# Minibinder variants against a Bet v I family protein

The target is a Bet v I/Major latex protein domain-containing protein from Rosaceae.

Target sequence: MALVGKLETEVEISTAADKFYKIFSGQMHLLPNICSDKIQGVELHEGDWETAGSVKHWDYTLDGSSLSVKETVEAIDEENKTVKFNVLDGEILKHYKSFKVTLKVTEKTSRGGSLVKWIIDYEKVKEEIPDPESYQDFAVKVTKDLEAHLLTA

Starting minibinder sequence: NPYANETREERRERKRLLRRWIRMLFNFIRYARKKIRFYEREVREDGSEEAREEAREYRLHVRNNFEQIRAWQRDLKQ

Modelled complex:
Amino acid sequence: MALVGKLETEVEISTAADKFYKIFSGQMHLLPNICSDKIQGVELHEGDWETAGSVKHWDYTLDGSSLSVKETVEAIDEENKTVKFNVLDGEILKHYKSFKVTLKVTEKTSRGGSLVKWIIDYEKVKEEIPDPESYQDFAVKVTKDLEAHLLTA
Amino acid sequence: NPYANETREERRERKRLLRRWIRMLFNFIRYARKKIRFYEREVREDGSEEAREEAREYRLHVRNNFEQIRAWQRDLKQ
């Protein structure tokens, strides 16, 4: 059915998988330092920064608009460097009945560096709503900003 | 002036957001200072190089947050 969809993308980065993964699994409060033009704030509302079930509020800028979202970390898989986020509230839900984001980071086998996979699973409120390619692009740009930050540390 | 064509409503919303973002950064600074105290104690007690690096990293993030706060405070005055 055209309302339910999935976007996937992979980004090659030159930094270690562990360091990239750790930001999203437990240190998202650092993102405003790393990409302040895209993410202005991340605030913990429930739980802890490092645990599944935590609830966080985000202020971010997408295509020139200041937006907010509340999300929960549904799952953290340390062995597979995978984090799953579920959107609970925000302007994004005016367009999507559901919106889930999966991050998976893997080490490249022979050359060093890592592959960062972003998966967006969504259901549109109606057919006229475009696929969330702008959010995929946002994730890619944040990925490159974090890579650059890690290289200068 | 990047806000020369800003309406009254747009200025009110911009200032509301800036105040919120500044508050969030101060909240982070409080959290980070607790982490620094924890890691510095670990360094004193067992000489952990991992704890030393964690404390150093949080200190850098605190510095960066203050720089961002100052930038948004300047923006807030416009």

All structures and binding effects here are computational predictions, not experimental measurements.

## 1. p.Glu54Tyr

Glu54, on the binder's second helix, only grazes target Gln27. True or false: p.Glu54Tyr strengthens binding? False; predicted binding is essentially unchanged, and the starting design remains the parent. The tyrosine finds no steady partner, and binder Met24 loses its contact with target Val42.

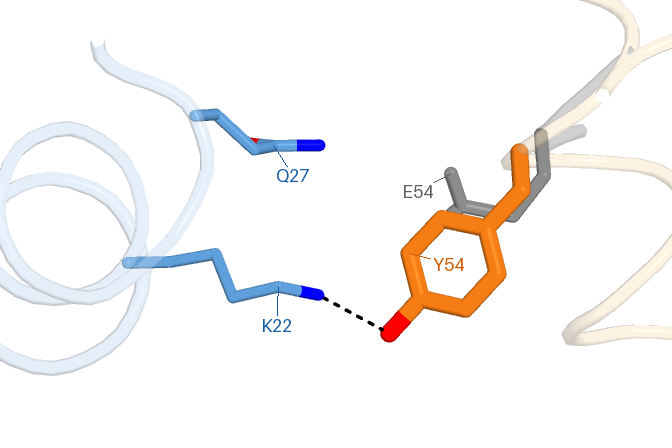
p.Glu54Tyr near target Lys22 and Gln27, with the old side chain gray, the new one orange and target residues blue. Here and below, any dashes link polar atoms that lie close in one sampled model; the description keeps to bonds found in a majority of the models.

## 2. p.Asn64Leu

Binder Asn64, on helix 2, brushes target Asn33. Is binding diminished in the p.Asn64Leu variant? No; predicted binding is greatly enhanced, and this variant becomes the parent.

Leucine packs against Asn33, while nearby binder His61 gains contact with target Ile34 and hydrogen bonds to target Asn33 and His149. The nonpolar side chain probably improves the local fit and helps position His61.

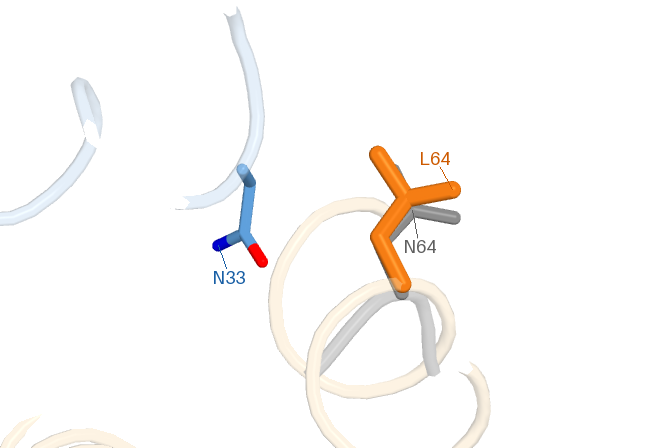
p.Asn64Leu beside target Asn33.

## 3. p.Tyr31Val

Tyr31, on the binder's first helix, rests against target His29 and Trp49. Tighter or looser binding after p.Tyr31Val? Much looser, by prediction. Valine keeps no steady target contact, probably because its short, branched side chain cannot reach either ring.

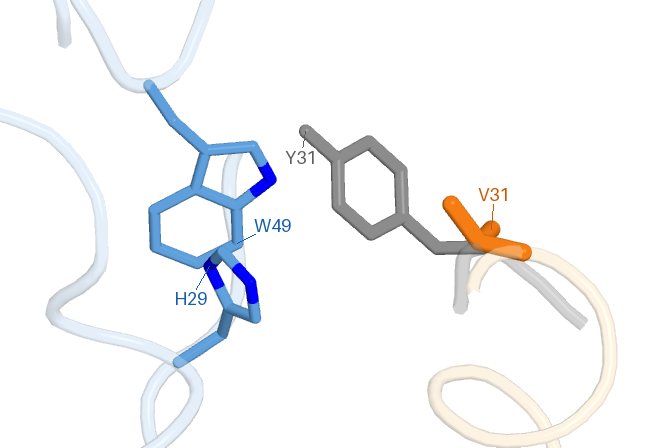
p.Tyr31Val with target His29 and Trp49.

## 4. p.Met24Tyr

Binder Met24, on helix 1, lies against target Gly41 and Glu43. Compared with the parent, does p.Met24Tyr improve binding? No, predicted binding declines.

Tyrosine keeps both contacts, packs against target Asp59 and hydrogen bonds to target His57 and Asp59, so the contacts alone do not explain the decline. A rigid ring may fit less comfortably than flexible methionine, and new hydrogen bonds may not repay the cost of stripping water from polar groups.

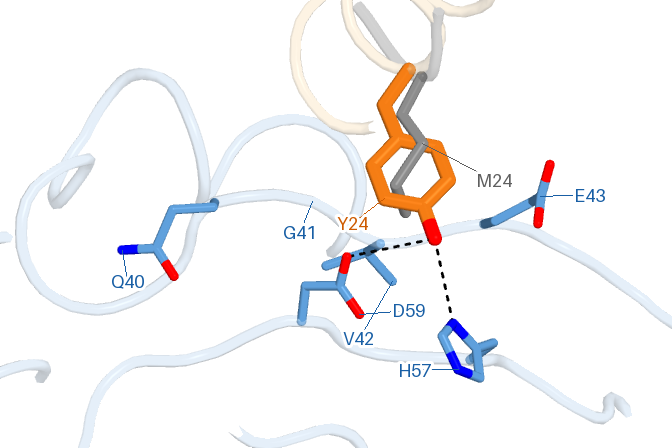
p.Met24Tyr among target Gly41, Glu43, His57 and Asp59.

## 5. p.Tyr58Leu

Binder Tyr58, on helix 2, hydrogen bonds to target His29. Is binding impaired by p.Tyr58Leu? Yes, it is predicted to be impaired. Leucine has no hydroxyl and makes no lasting target contact, a loss that seems to outweigh new packing between binder Met24 and target Asp59.

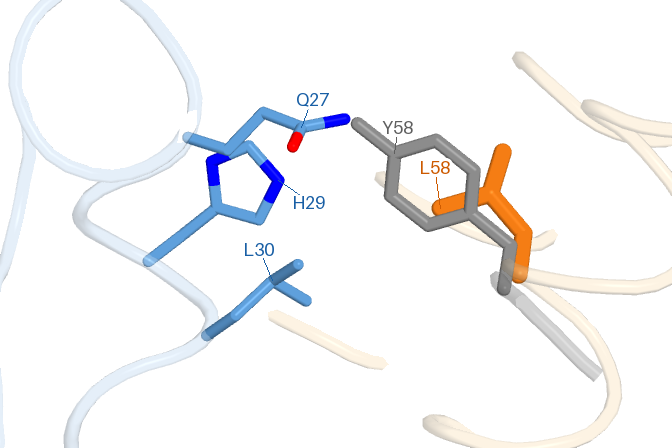
p.Tyr58Leu near target Gln27, His29 and Leu30.

## 6. p.Tyr31His

The parent still has Tyr31 against target His29 and Trp49. True or false: p.Tyr31His strengthens binding? False; modelled binding gets weaker. The new histidine touches His29 but loses Trp49, suggesting that a smaller, more polar ring covers only part of this patch.

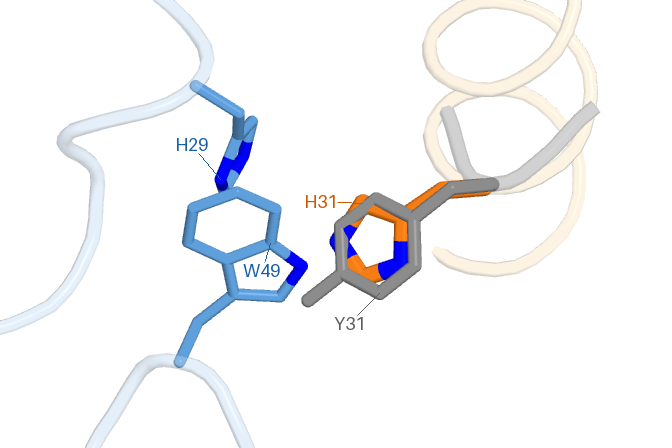
p.Tyr31His with target His29 and Trp49.

## 7. p.Tyr31Trp

Tryptophan puts a larger ring where binder Tyr31 meets target His29 and Trp49. Is binding diminished in the p.Tyr31Trp variant? Yes, computed binding is diminished.

Both contacts survive, but two hydrogen bonds disappear: binder Tyr58 to target His29, and binder His61 to target His149. The extra bulk may shift how helix 2 sits on the target.

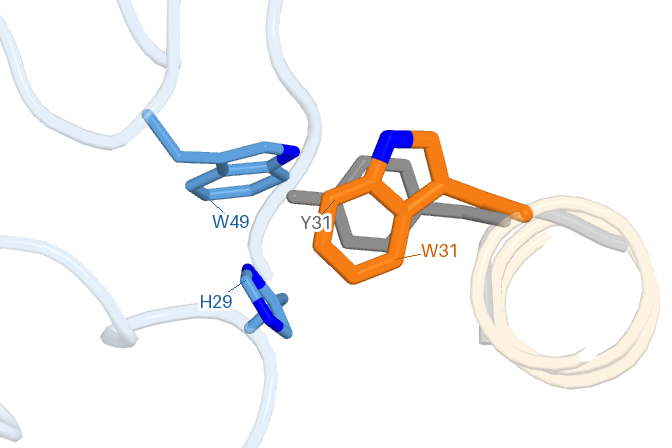
p.Tyr31Trp with target His29 and Trp49.

## 8. p.Lys34Glu

Binder Lys34, on helix 1, has no steady target partner. Tighter or looser binding after p.Lys34Glu? Neither, really, in the prediction, so the parent stays. Glutamate finds no partner either, which probably explains why the charge reversal is tolerated.

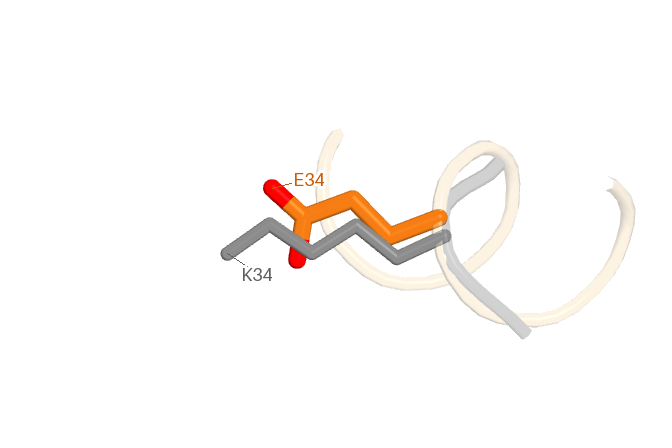
p.Lys34Glu, with no target residue close enough to draw.

## 9. p.Glu53Asp

Binder Glu53, on helix 2, also lacks a stable target contact. Does p.Glu53Asp improve on the parent? No, predicted binding is on a par, and the mutation is dropped. Aspartate keeps the charge on a shorter side chain that likewise leaves the target alone.

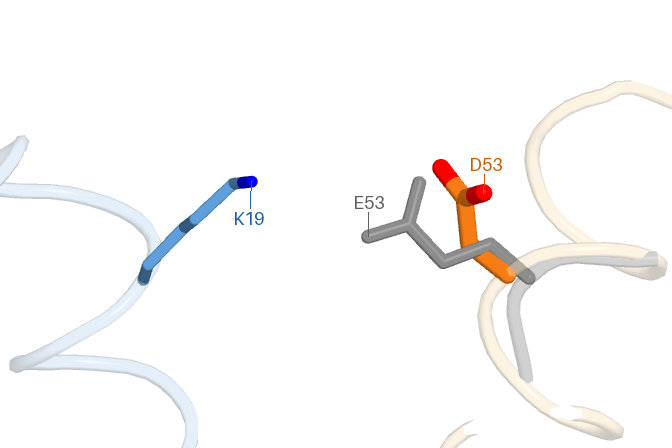
p.Glu53Asp near target Lys19.

## 10. p.Trp21Gln

Binder Trp21, on helix 1, packs against target Gln40 and Asp59 and hydrogen bonds to the latter. Is binding impaired by p.Trp21Gln? Yes, the predicted impairment is severe.

Glutamine retains only the Gln40 contact. Tryptophan combines a broad, flat surface with an NH group that can bond to a carboxylate, and flexible glutamine apparently cannot replace that combination.

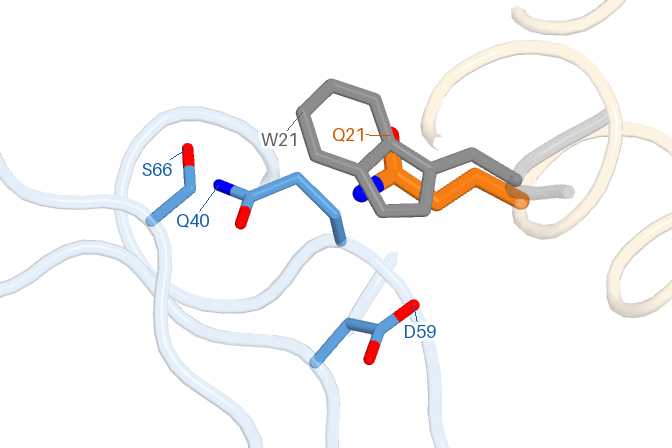
p.Trp21Gln with target Gln40, Asp59 and Ser66.

## 11. p.Leu64Ala

The parent's Leu64 sits against target Asn33. True or false: p.Leu64Ala strengthens binding? False; binding is expected to weaken.

Alanine scarcely reaches Asn33. Binder His61 loses its packing with target Ile34 and its hydrogen bond to target His149, although binder Met24 gains contact with target Asp59. Alanine also favors helices, so leucine's advantage likely comes from its larger packing surface.

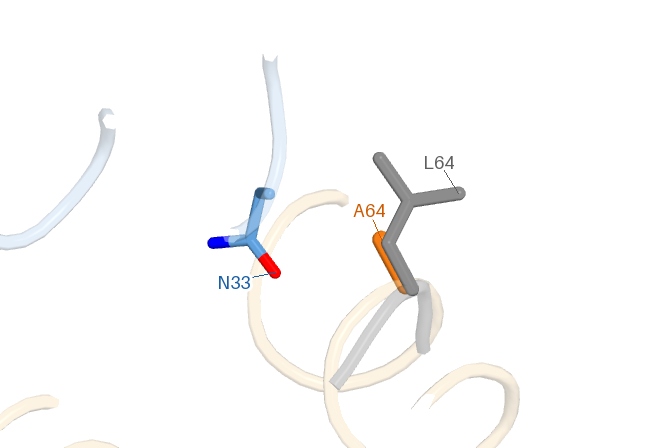
p.Leu64Ala beside target Asn33.

## 12. p.Leu25His

Binder Leu25, on helix 1, lightly touches target Pro32 and Gln40. Is binding diminished in the p.Leu25His variant? No; predicted binding is enhanced, and the mutation joins p.Asn64Leu in the parent.

Histidine skims the same residues plus target Asn33. Binder Tyr58 gains packing against target His29, while binder Gln68 loses its hydrogen bond to target Ser36. A polar ring may suit these largely polar neighbors, but the contacts give no clear explanation.

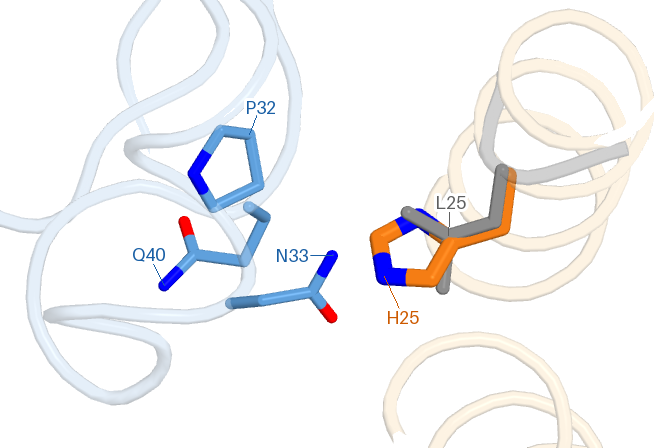
p.Leu25His near target Pro32, Asn33 and Gln40.

## 13. p.Glu57Ser

Binder Glu57, on helix 2, hydrogen bonds to target His149. Tighter or looser binding after p.Glu57Ser? Neither, as modelled, so Glu57 stays.

Serine gives up that bond and just brushes target Leu30. Binder Tyr58 loses its bond to target Gln27, and binder His61 its packing with target Asn33. Binder Gln68 regains its bond to target Ser36, perhaps offsetting the losses.

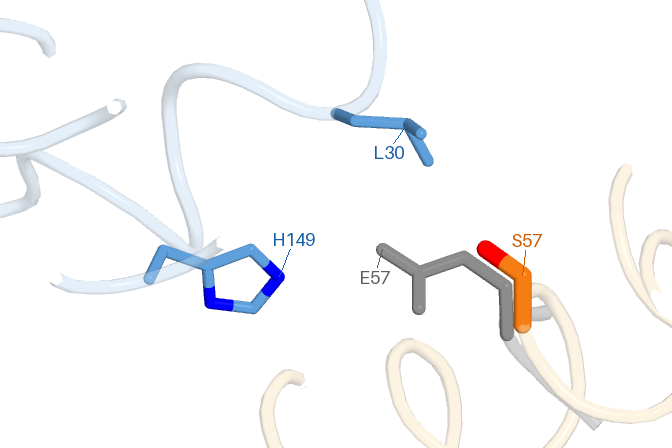
p.Glu57Ser with target Leu30 and His149.

## 14. p.Tyr31Leu

Leucine removes the aromatic ring that binder Tyr31 presents to target His29 and Trp49. Compared with the parent, does p.Tyr31Leu improve binding? No, computed binding is on a par, and tyrosine is retained.

Leucine reaches both rings. Binder Lys35 also gains a salt bridge to target Glu50, and binder His61 gains packing against target His149. Given the results for valine, histidine and tryptophan, suitable reach and nonpolar surface seem to matter more than aromaticity.

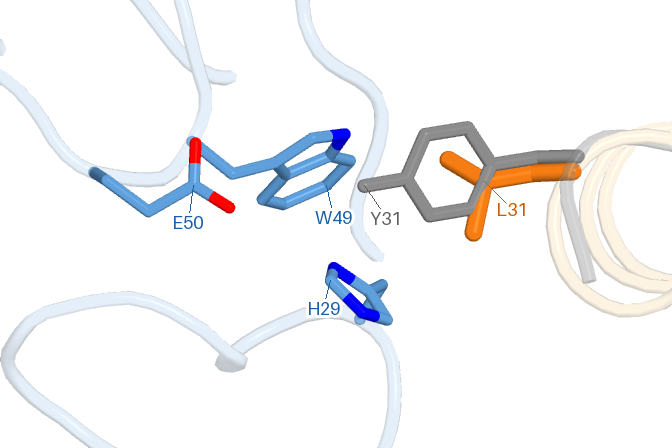
p.Tyr31Leu with target His29, Trp49 and Glu50.

## 15. p.Asn65Thr

Binder Asn65, on helix 2, hydrogen bonds to target Asn33. Is binding impaired by p.Asn65Thr? No, predicted binding is preserved, and the parent is unchanged. Threonine keeps a bond to Asn33, which may be enough even though binder Leu64 loses its packing there.

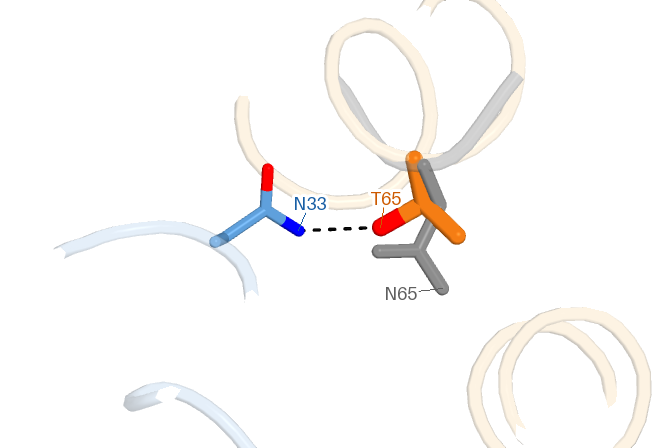
p.Asn65Thr beside target Asn33.

## 16. p.Glu54Lys

In the current parent, Glu54 forms a salt bridge with target Lys22 and a hydrogen bond with target Gln27. True or false: p.Glu54Lys strengthens binding? False; predicted binding gets weaker.

The new lysine holds neither partner. Binder Glu57 switches its hydrogen bond from target His149 to Gln27, and binder Tyr58 loses its bond to Gln27 and its packing against target His29. Repulsion between the two lysines plausibly unsettles this region.

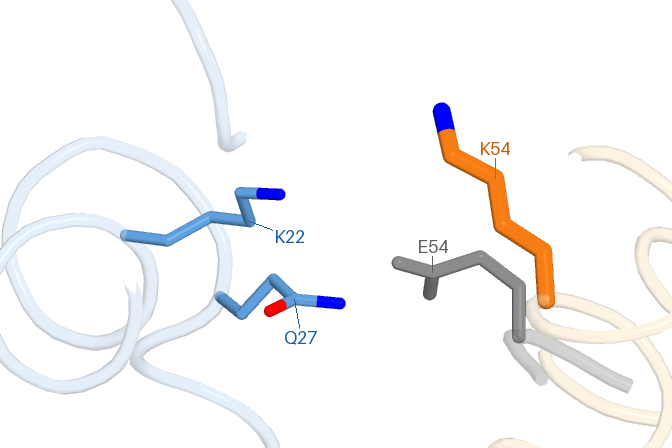
p.Glu54Lys near target Lys22 and Gln27.

## 17. p.Asn65Ser

Serine shortens the side chain where binder Asn65 bonds to target Asn33. Is binding diminished in the p.Asn65Ser variant? No; modelled binding is enhanced, making this the new parent.

Serine keeps the hydrogen bond, and binder His61's bond to Asn33 now involves the backbone. A small hydroxyl side chain, without threonine's extra methyl group, may let the helix settle more comfortably against Asn33.

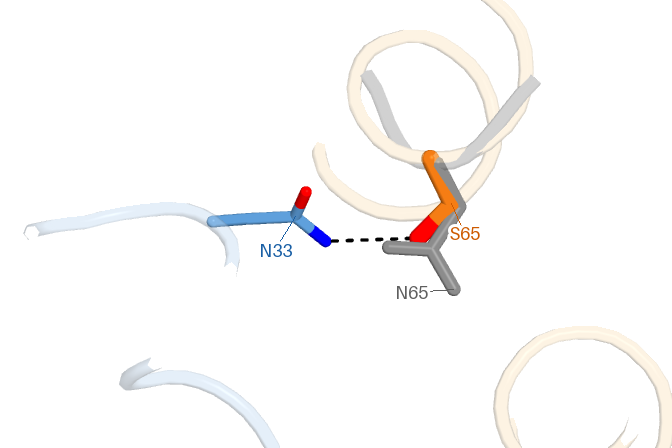
p.Asn65Ser beside target Asn33.

## 18. p.Glu54Met

Binder Glu54 still pairs with target Lys22 and Gln27. Tighter or looser binding after p.Glu54Met? Neither, really, by prediction, so glutamate stays.

Methionine trades those polar interactions for packing against Lys22. Binder Glu57 loses its bond to target His149, but bonds to Gln27 and touches target Leu30. The salt bridge appears dispensable, since uncharged methionine and tyrosine are both tolerated here.

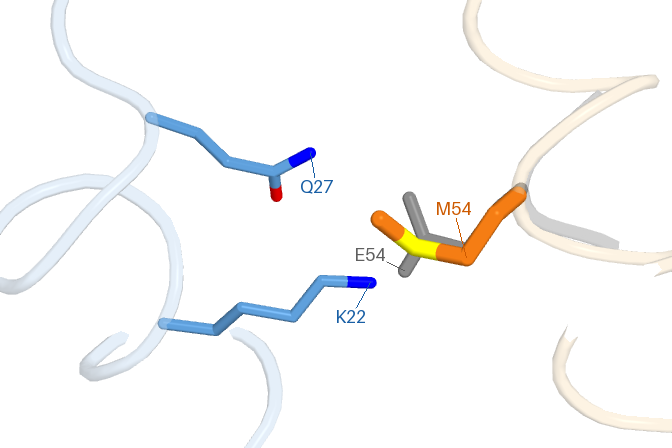
p.Glu54Met near target Lys22 and Gln27.

## What this target wants from a binder

The best design overall is p.Leu25His/p.Asn64Leu/p.Asn65Ser. It is predicted to bind far better than the start, with a confidently modelled interface.

Final sequence: NPYANETREERRERKRLLRRWIRMHFNFIRYARKKIRFYEREVREDGSEEAREEAREYRLHVRLSFEQIRAWQRDLKQ

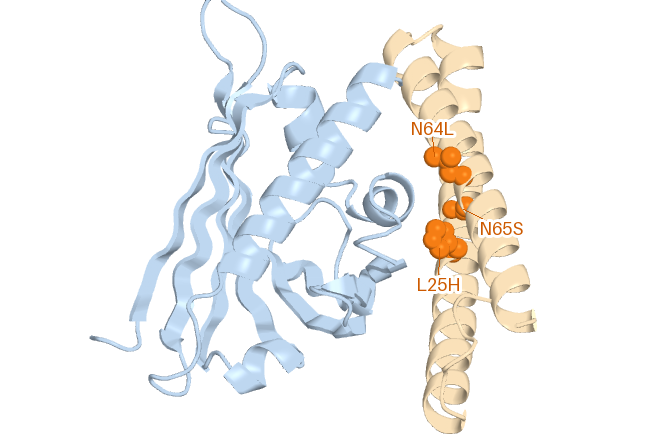
The final complex, with the target pale blue, the binder pale orange and the side chains changed from the start as orange spheres.

On binder helix 1, the predictions favor tryptophan at 21 against target Gln40 and Asp59, and flexible methionine at 24 along target Gly41 to Glu43. Histidine is preferred to leucine at 25, while tyrosine or leucine at 31 spans target His29 and Trp49.

On binder helix 2, they favor tyrosine at 58, bonding to target Gln27 and His29, with leucine at 64 and serine at 65 meeting target Asn33. Binder His61 sits between them, touching target Leu30, Asn33, Ile34 and His149, although no variant tests it directly.

The predictions argue most strongly against glutamine at binder position 21 and valine at 31. They also disfavor tyrosine at 24, histidine or tryptophan at 31, leucine at 58, alanine at 64 and a positive charge at 54, facing target Lys22. Binder positions 34, 53 and 57 tolerate the mutations tried, with no predicted gain.